# Editing an antibody against a MarR-type helix-turn-helix protein

The surface this antibody covers is largely helical and rich in glutamate. The target is an HTH marR-type domain-containing protein from a Marinimicrobia bacterium, and the binder is an Fv made of a heavy and a light variable domain. Every structure and binding outcome here is inferred by computation, and none has been measured.

Target sequence: MYITNMQYSEFLFQLFFNLKALYQKNLNIPNISFQQALTLAIIDESGLKMSRLSKMLGIDNSTTTRLIDGLEKKGLVRRRRDDFDSRSLKVFLTNDGEKIYTSIELQLEEISFEIEKQLNKKNREQIVEAGIALNWALSKKLYK

Starting Fv: VH: DVQLKQSGPGLVQPSQSLSITCTVSGFSYFFLTIHWVRQSPGKGLEWLGVIRSRSTTYYNAAFISRLTISKDNSKSQVFFKMNSLQANDTGIYYCGRKIYKYGIAYWGQGTSVTVSS VL: DIQMTQTTSSLSASLGDRVTISCRASQDIENDLNWYQQKPDGTVKLLIYYASFLQSGVPSRFSGSGSGTDYSLTISNLEQEDIATYFCQQSKLYPLTFGGGTKLEIK

Predicted starting complex, target first:
Amino acid sequence: MYITNMQYSEFLFQLFFNLKALYQKNLNIPNISFQQALTLAIIDESGLKMSRLSKMLGIDNSTTTRLIDGLEKKGLVRRRRDDFDSRSLKVFLTNDGEKIYTSIELQLEEISFEIEKQLNKKNREQIVEAGIALNWALSKKLYK
Amino acid sequence: DVQLKQSGPGLVQPSQSLSITCTVSGFSYFFLTIHWVRQSPGKGLEWLGVIRSRSTTYYNAAFISRLTISKDNSKSQVFFKMNSLQANDTGIYYCGRKIYKYGIAYWGQGTSVTVSS
Amino acid sequence: DIQMTQTTSSLSASLGDRVTISCRASQDIENDLNWYQQKPDGTVKLLIYYASFLQSGVPSRFSGSGSGTDYSLTISNLEQEDIATYFCQQSKLYPLTFGGGTKLEIK
Repeated sequence: MYITNMQYSEFLFQLFFNLKALYQKNLNIPNISFQQALTLAIIDESGLKMSRLSKMLGIDNSTTTRLIDGLEKKGLVRRRRDDFDSRSLKVFLTNDGEKIYTSIELQLEEISFEIEKQLNKKNREQIVEAGIALNWALSKKLYK
Repeated sequence: DVQLKQSGPGLVQPSQSLSITCTVSGFSYFFLTIHWVRQSPGKGLEWLGVIRSRSTTYYNAAFISRLTISKDNSKSQVFFKMNSLQANDTGIYYCGRKIYKYGIAYWGQGTSVTVSS
Repeated sequence: DIQMTQTTSSLSASLGDRVTISCRASQDIENDLNWYQQKPDGTVKLLIYYASFLQSGVPSRFSGSGSGTDYSLTISNLEQEDIATYFCQQSKLYPLTFGGGTKLEIK
């Protein structure tokens, strides 16, 4: 039974745990942890600054460094100096990292499709509209 | 709402190149995948190729030697370039947004291309 | 390559009619079949994806069915705005391929 007058905090927490559980159950990349998969999924093809990566993942810089060290040891990422700011490092996917990224992308798309199959047409439209507004609010809080 | 707007010349001389820009608005910071389709009197609708979120491209084998699809994520633009046009390349060229397992849900308005002899 | 066949290229019907448009694939495409509507002005709109799922904003009088190699688009209670050409398209394998289209006209 769904609570139609649910407090906003309950709604957000339930949504987070349901999505997390669903992704962890269904995102299957051999020898890649869930955190590593998320990290690979957000590294832009033009590279991503280490400080930006920390913000996007919601973790501190030292944790980010260890995460990237592990991925670099697996041959999935490389670090190099930013072409426009030689004091900052950018992270790039290697060729092997790109193959893993493609697998992640396809699996995320499949998971999303399976969720959509459970929804009627009206709810699909409403959820997308509400989700855009919610994501905007979350982004402002994360990156202000 | 997602919109795709196309720009490019409509009249092309034989052996010349066709360039179309597809500008995407409304949404697109992950998994931007843009397909190109044309409609011609002789062959109906033909899929030409796709560019995925990581600039990985796949081309219809019939066009691979003369077709280049590229993009600029900072401008949310996808670029279509086809070389060596001939009269049978006359038709309407579309860009479209497709996600795996879904159809092409968002279509550009189309670019009518005439290759004059 | 997977060939998509719509044997009916043109169809006439009256307002209020039920119309069925068929599409056949040269091999099993596992329901990875989409239907599009192209209006006379050239605008293209997705109607149905994955054989039977109705796209957002599409009237419920449109429905899709079928499996394997044989698929159908049904329009119930035909309306004037349904004058268009209808295409099926498979997404199972690259290159993506389209049916030849079925032009629908109202008597």

Numbering runs sequentially along each chain rather than following an antibody scheme. At the start, heavy CDR-H1 and CDR-H2 cover target residues I42 to E45, together with L93, E98, Y101, E105, L108 and E109. CDR-H3 lies along the helical stretch from target E109 to E116, and light CDR-L2 and its neighbouring framework extend the footprint from target F113 to E125.

Each variant is built on the running best and compared with it, beginning with the starting Fv.

## 1. Heavy F30M

With heavy F30M in place, the binder is predicted to roughly match the running best. Heavy F30, in CDR-H1, rests against target I42, whereas methionine only grazes target A41. Both side chains are hydrophobic, and the ring's contact with I42 appears dispensable in this setting. Phenylalanine stays.

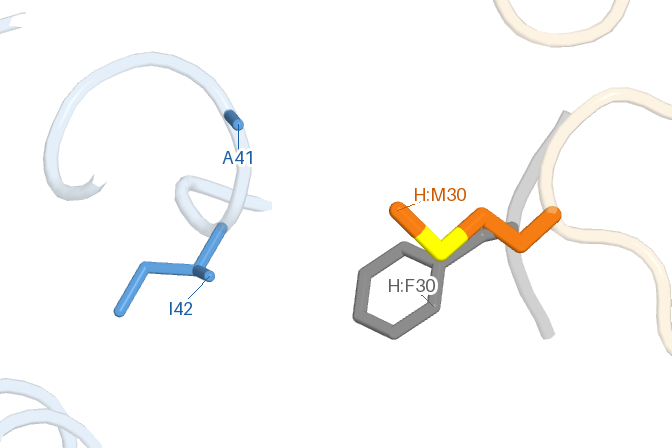
Heavy F30M near target A41 and I42, with the old side chain in gray, the new one in orange and the target's residues in blue. Here and below, any dashes link polar atoms that lie close in one sampled model; some don't hold up in repeat predictions, and the text doesn't count them.

## 2. Heavy Y29D/F30D and light Y50N

In the heavy Y29D/F30D plus light Y50N variant, the modelled interaction with the target is weakened. Heavy Y29 has no stable contact to lose, but heavy F30 lies against target I42, and light Y50, in CDR-L2, against target F113.

The variant cannot be placed reliably, so its contacts are unknown. Removing aromatic rings while adding negative charge near an acidic surface is a plausible cause, though no single edit can be blamed. All three are dropped.

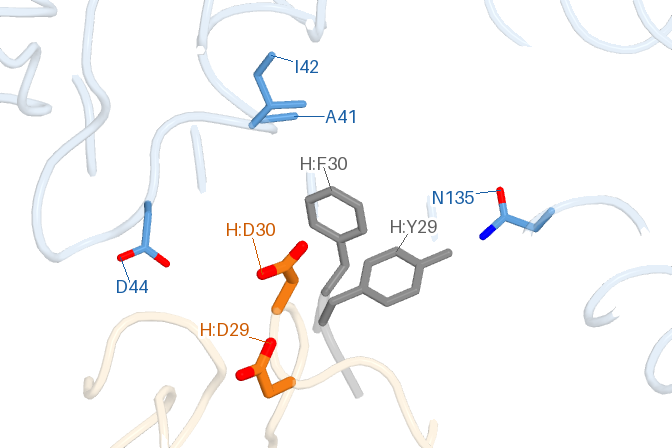
Heavy Y29D/F30D, laid onto the earlier design's pose, with target A41, I42, D44 and N135.

## 3. Heavy F31V

When heavy F31V is introduced into the running best, predicted binding declines. Heavy F31, in CDR-H1, presses against target E105 and L108, and with valine the complex has no dependable pose. Valine is hydrophobic too but much shorter, which suggests that this position needs the reach and breadth of the ring. F31 is retained.

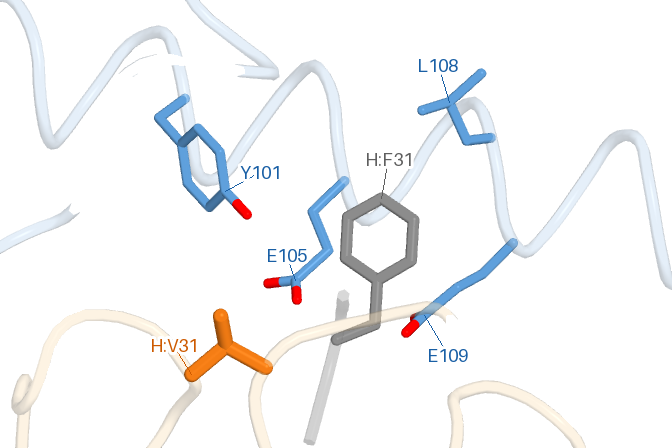
Heavy F31V beside target Y101, E105, L108 and E109.

## 4. Heavy K98F

With heavy K98F in place, the binder is expected to outperform the running best. Neither lysine nor phenylalanine at this CDR-H3 position touches the target consistently.

The changes occur elsewhere. Heavy Y100 now meets target F113, while heavy Y102 and light Y49 leave it, and the backbone of light V58 loses its hydrogen bond to target K121. The new ring may influence how the loop sits, but the contacts do not establish why it helps. K98F is carried forward.

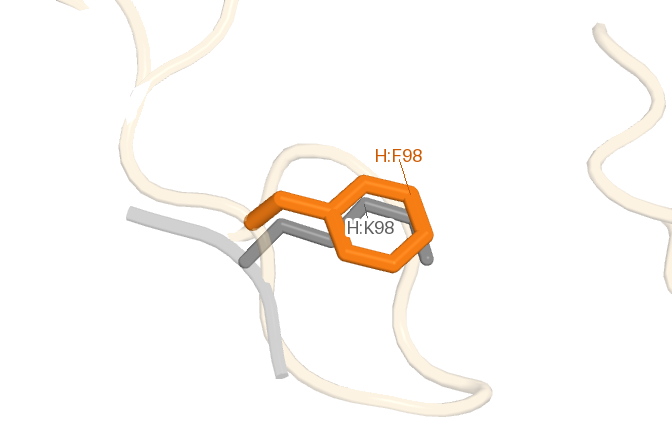
Heavy K98F, with no target residue close enough to be drawn.

## 5. Heavy S55D

In the heavy S55D variant, the computed interaction is weakened. Heavy S55, in CDR-H2, forms a hydrogen bond with target E45. After the edit, the backbones of heavy D55 and R54 bond to E45, but the new carboxylate sits close to the glutamate's own negative charge. Repulsion probably outweighs those bonds, and serine remains.

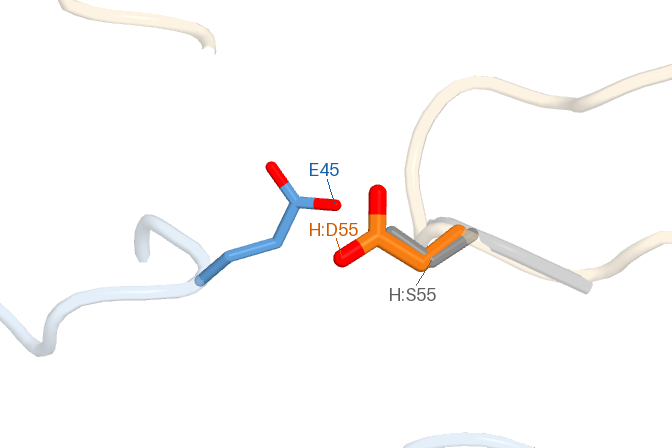
Heavy S55D next to target E45.

## 6. Light Y49G

When light Y49G is introduced, predicted binding holds about steady. In the running best, this framework tyrosine forms hydrogen bonds with target E116 and R124, and glycine makes no lasting contact. Heavy K71 also loses a salt bridge to target E45, and light F53 leaves target R124, while heavy Y102 returns to target F113.

That regained packing may compensate, or the tyrosine's bonds may add little, as is common for polar contacts that compete with water. The edit is not adopted.

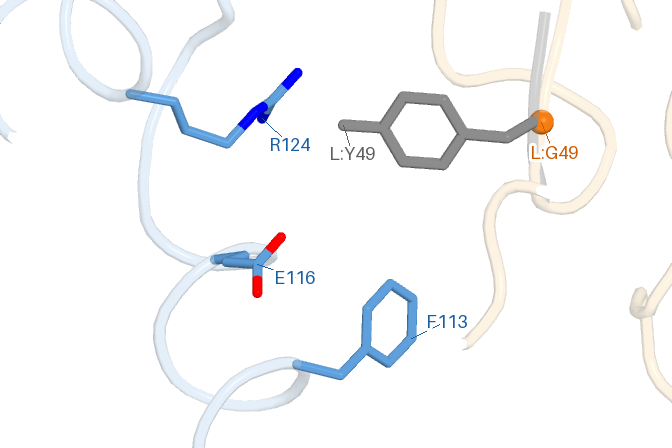
Light Y49G with target F113, E116 and R124.

## 7. Heavy T33Q

With heavy T33Q in place, the binder is predicted to outperform the running best by a wide margin. Threonine at this CDR-H1 position has no regular contact with the target, and the longer glutamine just brushes target E109.

Nearby, heavy F31 gains packing against target E109, and heavy Y100 against target L106. Hydrogen bonds from heavy Y100 to target E110 and from light Y49 to target E116 disappear. Glutamine's own contact seems too light to explain so large a gain, so it may act by seating the neighbouring rings better. T33Q joins the running best.

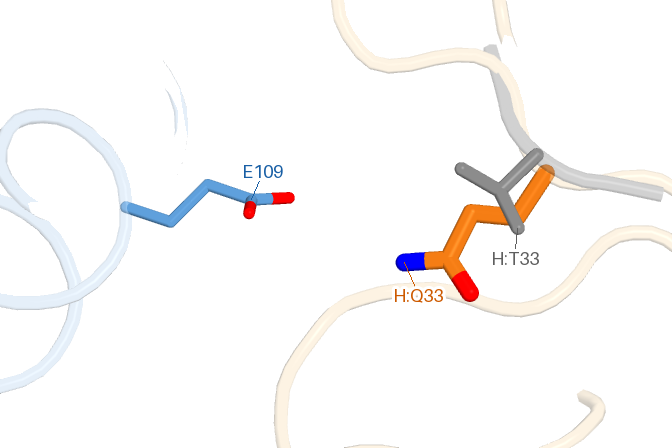
Heavy T33Q and target E109.

## 8. Heavy R54K/Y100N and light Y50F

In the heavy R54K/Y100N plus light Y50F variant, the modelled interaction is greatly weakened. Heavy R54, in CDR-H2, bonds to the backbone of target I43, lies against E45, L93 and Y101, and forms a salt bridge with E98. Lysine keeps much of this and reaches the backbone of target A41, but loses E45 and E98.

Heavy Y100 spans target L106, E109, E110 and F113, whereas asparagine touches and bonds to E109 alone. Light F50 preserves the contact with target F113. Elsewhere, heavy K101 gains a salt bridge to target E110, and light S56 loses its bond to target E125. The shrunken heavy-chain contacts are the likeliest cost, and the set is discarded.

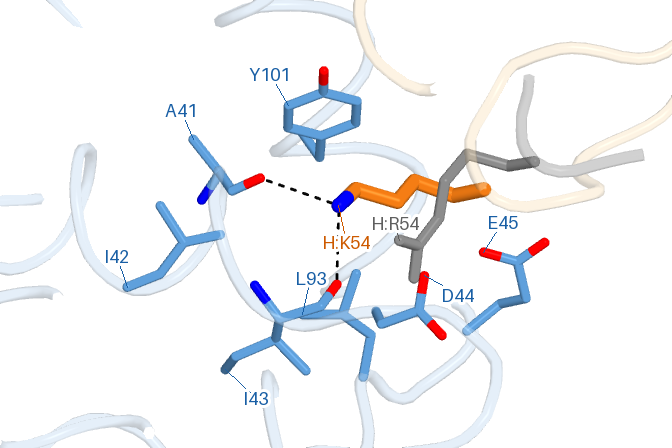
Heavy R54K among target A41, I42, I43, D44, E45, L93 and Y101.

## 9. Heavy S55G/Y100I and light L54Q

When heavy S55G/Y100I and light L54Q are introduced, predicted binding declines sharply. Glycine gives up serine's hydrogen bond to target E45. Isoleucine at heavy 100 holds target L106 and E109 but no longer reaches E110 or F113.

In CDR-L2, glutamine keeps leucine's packing on target K121 and adds a hydrogen bond. The light V58 backbone also bonds to K121, and light Y49 and F53 move onto target F113. These gains apparently fail to offset the losses, although the edits cannot be judged separately. None is kept.

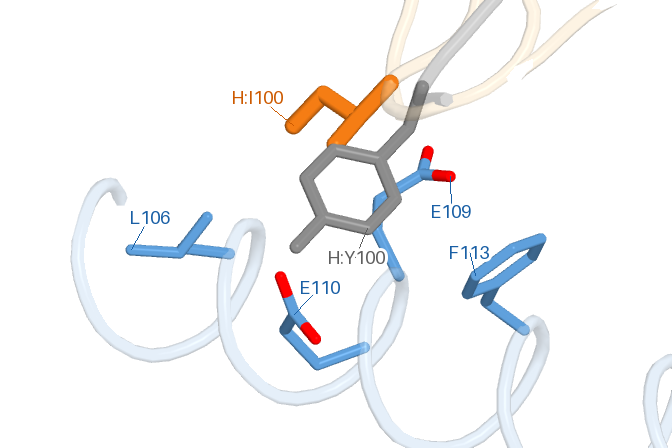
Heavy Y100I with target L106, E109, E110 and F113.

## 10. Heavy F31D/R54H and light F53M

With heavy F31D/R54H and light F53M in place, the binder is expected to underperform the running best by far. Aspartate replaces the ring lying across target E105, L108 and E109, and brings a negative charge close to both glutamates. Histidine preserves most of heavy R54's contacts but not its salt bridge to target E98.

Light position 53, in CDR-L2, shifts from target K117 and R124 to F113. Heavy Y100 leaves F113 and bonds to target E110. Repulsion at heavy 31 is a natural suspect, though it is not isolated here. The running best is unchanged.

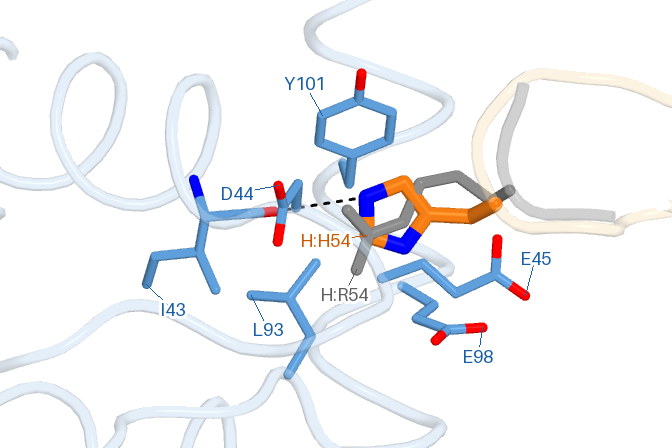
Heavy R54H among target I43, D44, E45, L93, E98 and Y101.

## 11. Heavy Y102R and light D32N/L54E

In the heavy Y102R plus light D32N/L54E variant, the computed interaction is strengthened. Heavy Y102, in CDR-H3, touches and hydrogen-bonds to target E116, and arginine turns this into a salt bridge. Light E54 keeps leucine's packing against target K121 while pairing with its charge. Light 32, in CDR-L1, has no persistent contact in either form.

Light Y49 also gains hydrogen bonds to target E116 and R124, and the light V58 backbone bonds to K121. Matching each local charge with its opposite is a reasonable explanation, but the credit belongs to the group. All three edits are carried forward.

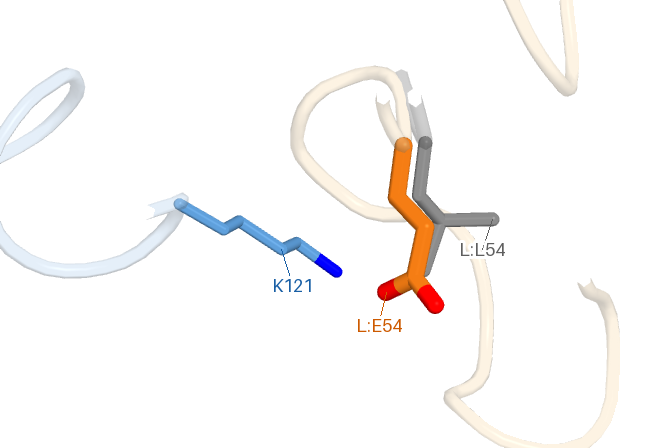
Light L54E beside target K121.

## 12. Heavy Y100R

When heavy Y100R is introduced, predicted binding declines. Arginine retains target L106 and E109, loses E110 and F113, and forms no salt bridge despite the nearby glutamates. New backbone hydrogen bonds from light E54 to target R124 and light G57 to target E125 do not rescue it. This site seems to reward a broad ring more than a positive charge, so tyrosine stays.

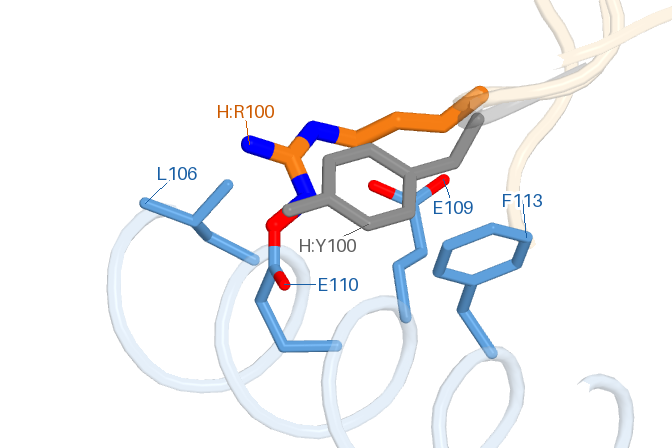
Heavy Y100R with target L106, E109, E110 and F113.

## 13. Heavy K101Y

With heavy K101Y in place, the binder is predicted to underperform the running best. The CDR-H3 lysine lies against target F113, and tyrosine touches both F113 and E110. However, heavy Y100 loses F113, and light F53 loses target R124. The added ring may displace its neighbour, and it also removes a positive charge from an acidic region. Lysine is retained.

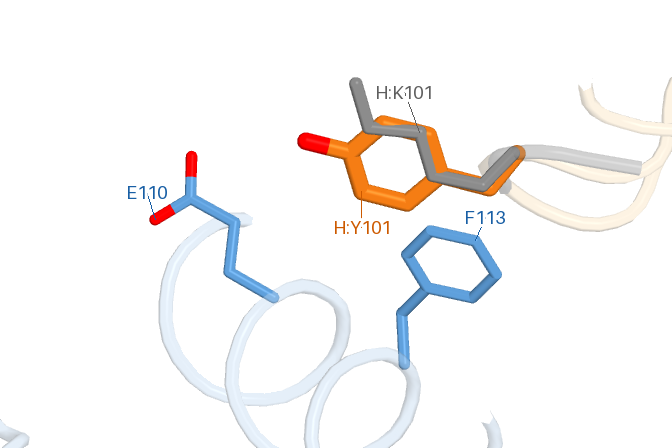
Heavy K101Y near target E110 and F113.

## 14. Heavy R102Y and light N31K/F53I/S91D

In the heavy R102Y plus light N31K/F53I/S91D variant, the modelled interaction is weakened. Tyrosine trades the salt bridge with target E116 for packing and a hydrogen bond. Light I53 contacts target F113 instead of K117 and R124. Light 31, in CDR-L1, and light 91, in CDR-L3, stay out of steady contact.

Light Y49 loses its bond to target R124, while the light E54 backbone gains one and heavy Y100 bonds to target E110. The result is consistent with a useful salt bridge at heavy 102, but the accompanying edits leave this unproven. The set is dropped.

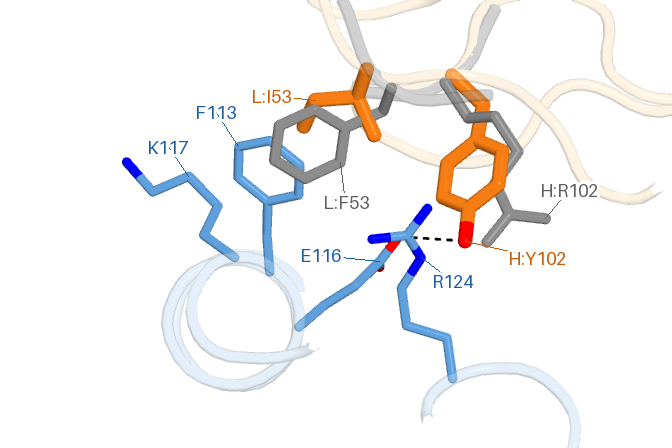
Light F53I and heavy R102Y with target F113, E116, K117 and R124.

## 15. Heavy Y100N

When heavy Y100N is introduced alone, predicted binding declines. Asparagine touches only target E109, giving up L106, E110 and F113, and light F53 loses target R124. This isolates one edit from variant 8 and shows it to be unfavorable in the present design. Asparagine, isoleucine and arginine all miss target E110 and F113, suggesting that tyrosine's coverage is what matters. Y100 remains.

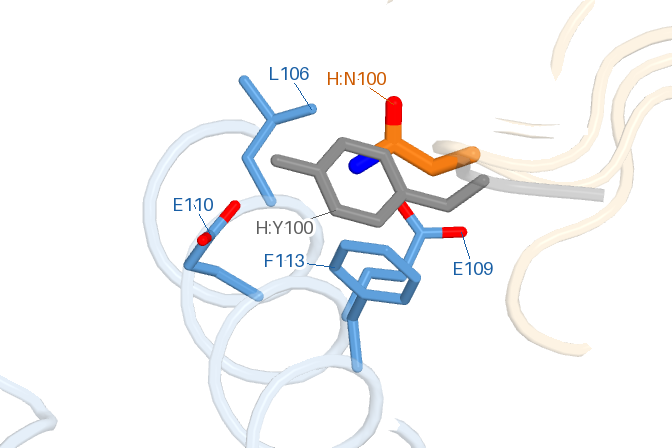
Heavy Y100N with target L106, E109, E110 and F113.

## 16. Heavy Y29R/R54I/S55N and light Y50F

With heavy Y29R/R54I/S55N and light Y50F in place, the binder is expected to outperform the running best. Heavy 29, in CDR-H1 and previously without a stable contact, now packs and forms a salt bridge with target D44, and bonds to the backbone of target I42.

Heavy I54 gives up arginine's salt bridge to target E98, its bond to the I43 backbone and its contact with E45. It nestles against target D44, L93, E98 and Y101 instead. Heavy N55 touches target E45 without serine's hydrogen bond, and light F50 stays on target F113. Heavy F30 picks up target I42, and heavy S53 picks up target Y101.

The new charge pair and the added packing may both contribute. All four edits are carried forward.

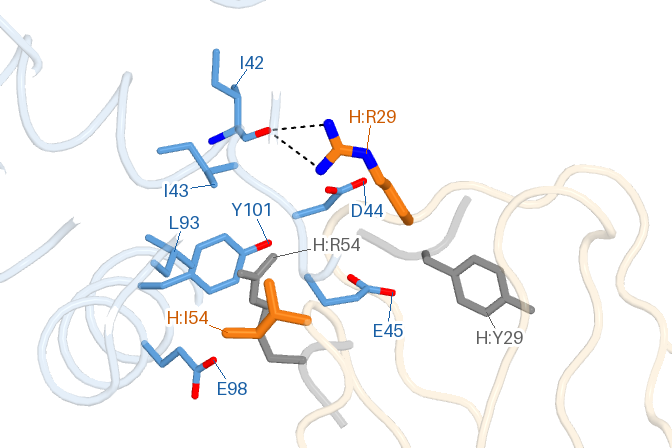
Heavy Y29R/R54I among target I42, I43, D44, E45, L93, E98 and Y101.

## 17. Heavy I54R/N55S and light F53I

In the heavy I54R/N55S plus light F53I variant, the computed interaction is largely preserved. Arginine restores the salt bridge to target E98 and the bond to the I43 backbone, and serine again bonds to target E45. Light I53 moves from target K117 to F113.

Meanwhile, heavy R29 loses its bond to target I42, heavy S53 leaves target Y101, and light Y49 loses its bond to target R124. The two CDR-H2 arrangements look comparable, which hints that heavy Y29R drives the previous gain, though it is never tested alone. These edits are not adopted.

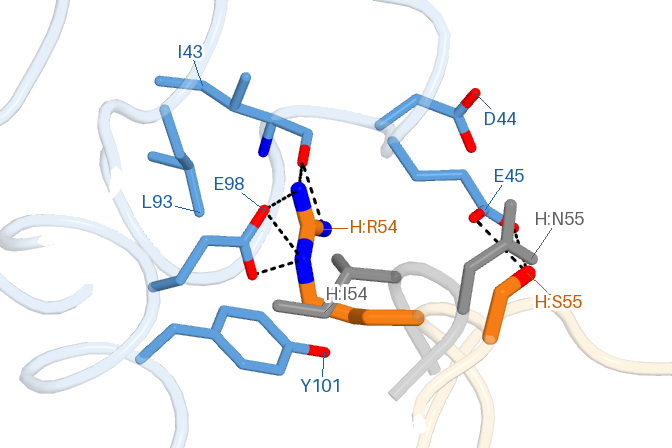
Heavy I54R/N55S with target I43, D44, E45, L93, E98 and Y101.

## The resulting design

The best design overall is variant 16, which carries heavy Y29R/T33Q/R54I/S55N/K98F/Y102R and light D32N/Y50F/L54E. It is predicted to bind far better than the starting Fv, and its interface is modelled with confidence.

Final Fv: VH: DVQLKQSGPGLVQPSQSLSITCTVSGFSRFFLQIHWVRQSPGKGLEWLGVIRSINTTYYNAAFISRLTISKDNSKSQVFFKMNSLQANDTGIYYCGRFIYKRGIAYWGQGTSVTVSS VL: DIQMTQTTSSLSASLGDRVTISCRASQDIENNLNWYQQKPDGTVKLLIYFASFEQSGVPSRFSGSGSGTDYSLTISNLEQEDIATYFCQQSKLYPLTFGGGTKLEIK

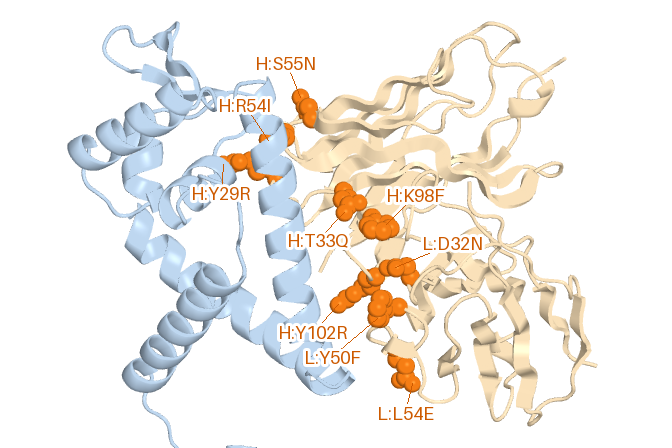
The whole final complex, with the target in pale blue, the binder in pale orange and the side chains that differ from the start as orange spheres.

## What this target wants from a binder

The predictions favor aromatic rings along the central helical stretch: heavy F31 over target E105, L108 and E109, and heavy Y100 over target L106, E109, E110 and F113. Beside them, lysine is preferred to tyrosine at heavy 101. Heavy Q33 and F98 each improve predicted binding with little or no direct contact, so residues that support the contacting loops deserve attention too.

Around this core, the predictions favor charges matched to their local partners. Heavy R52 pairs with target E105 and E109 throughout the span from starting to final design, though it is never edited. Heavy R29 pairs with target D44, heavy R102 with target E116, and light E54 with target K121, each arriving within a favorable group of edits.

Other positions appear more tolerant. Heavy 54 accommodates arginine or isoleucine against target L93 and Y101, with a small neutral polar residue at heavy 55. Heavy 30 accepts methionine, light 49 accepts glycine, and light 50 meets target F113 with either tyrosine or phenylalanine.

The predictions argue against shrinking heavy F31, replacing the ring of heavy Y100, or placing aspartate next to the target's glutamates, most clearly at heavy 55 beside target E45.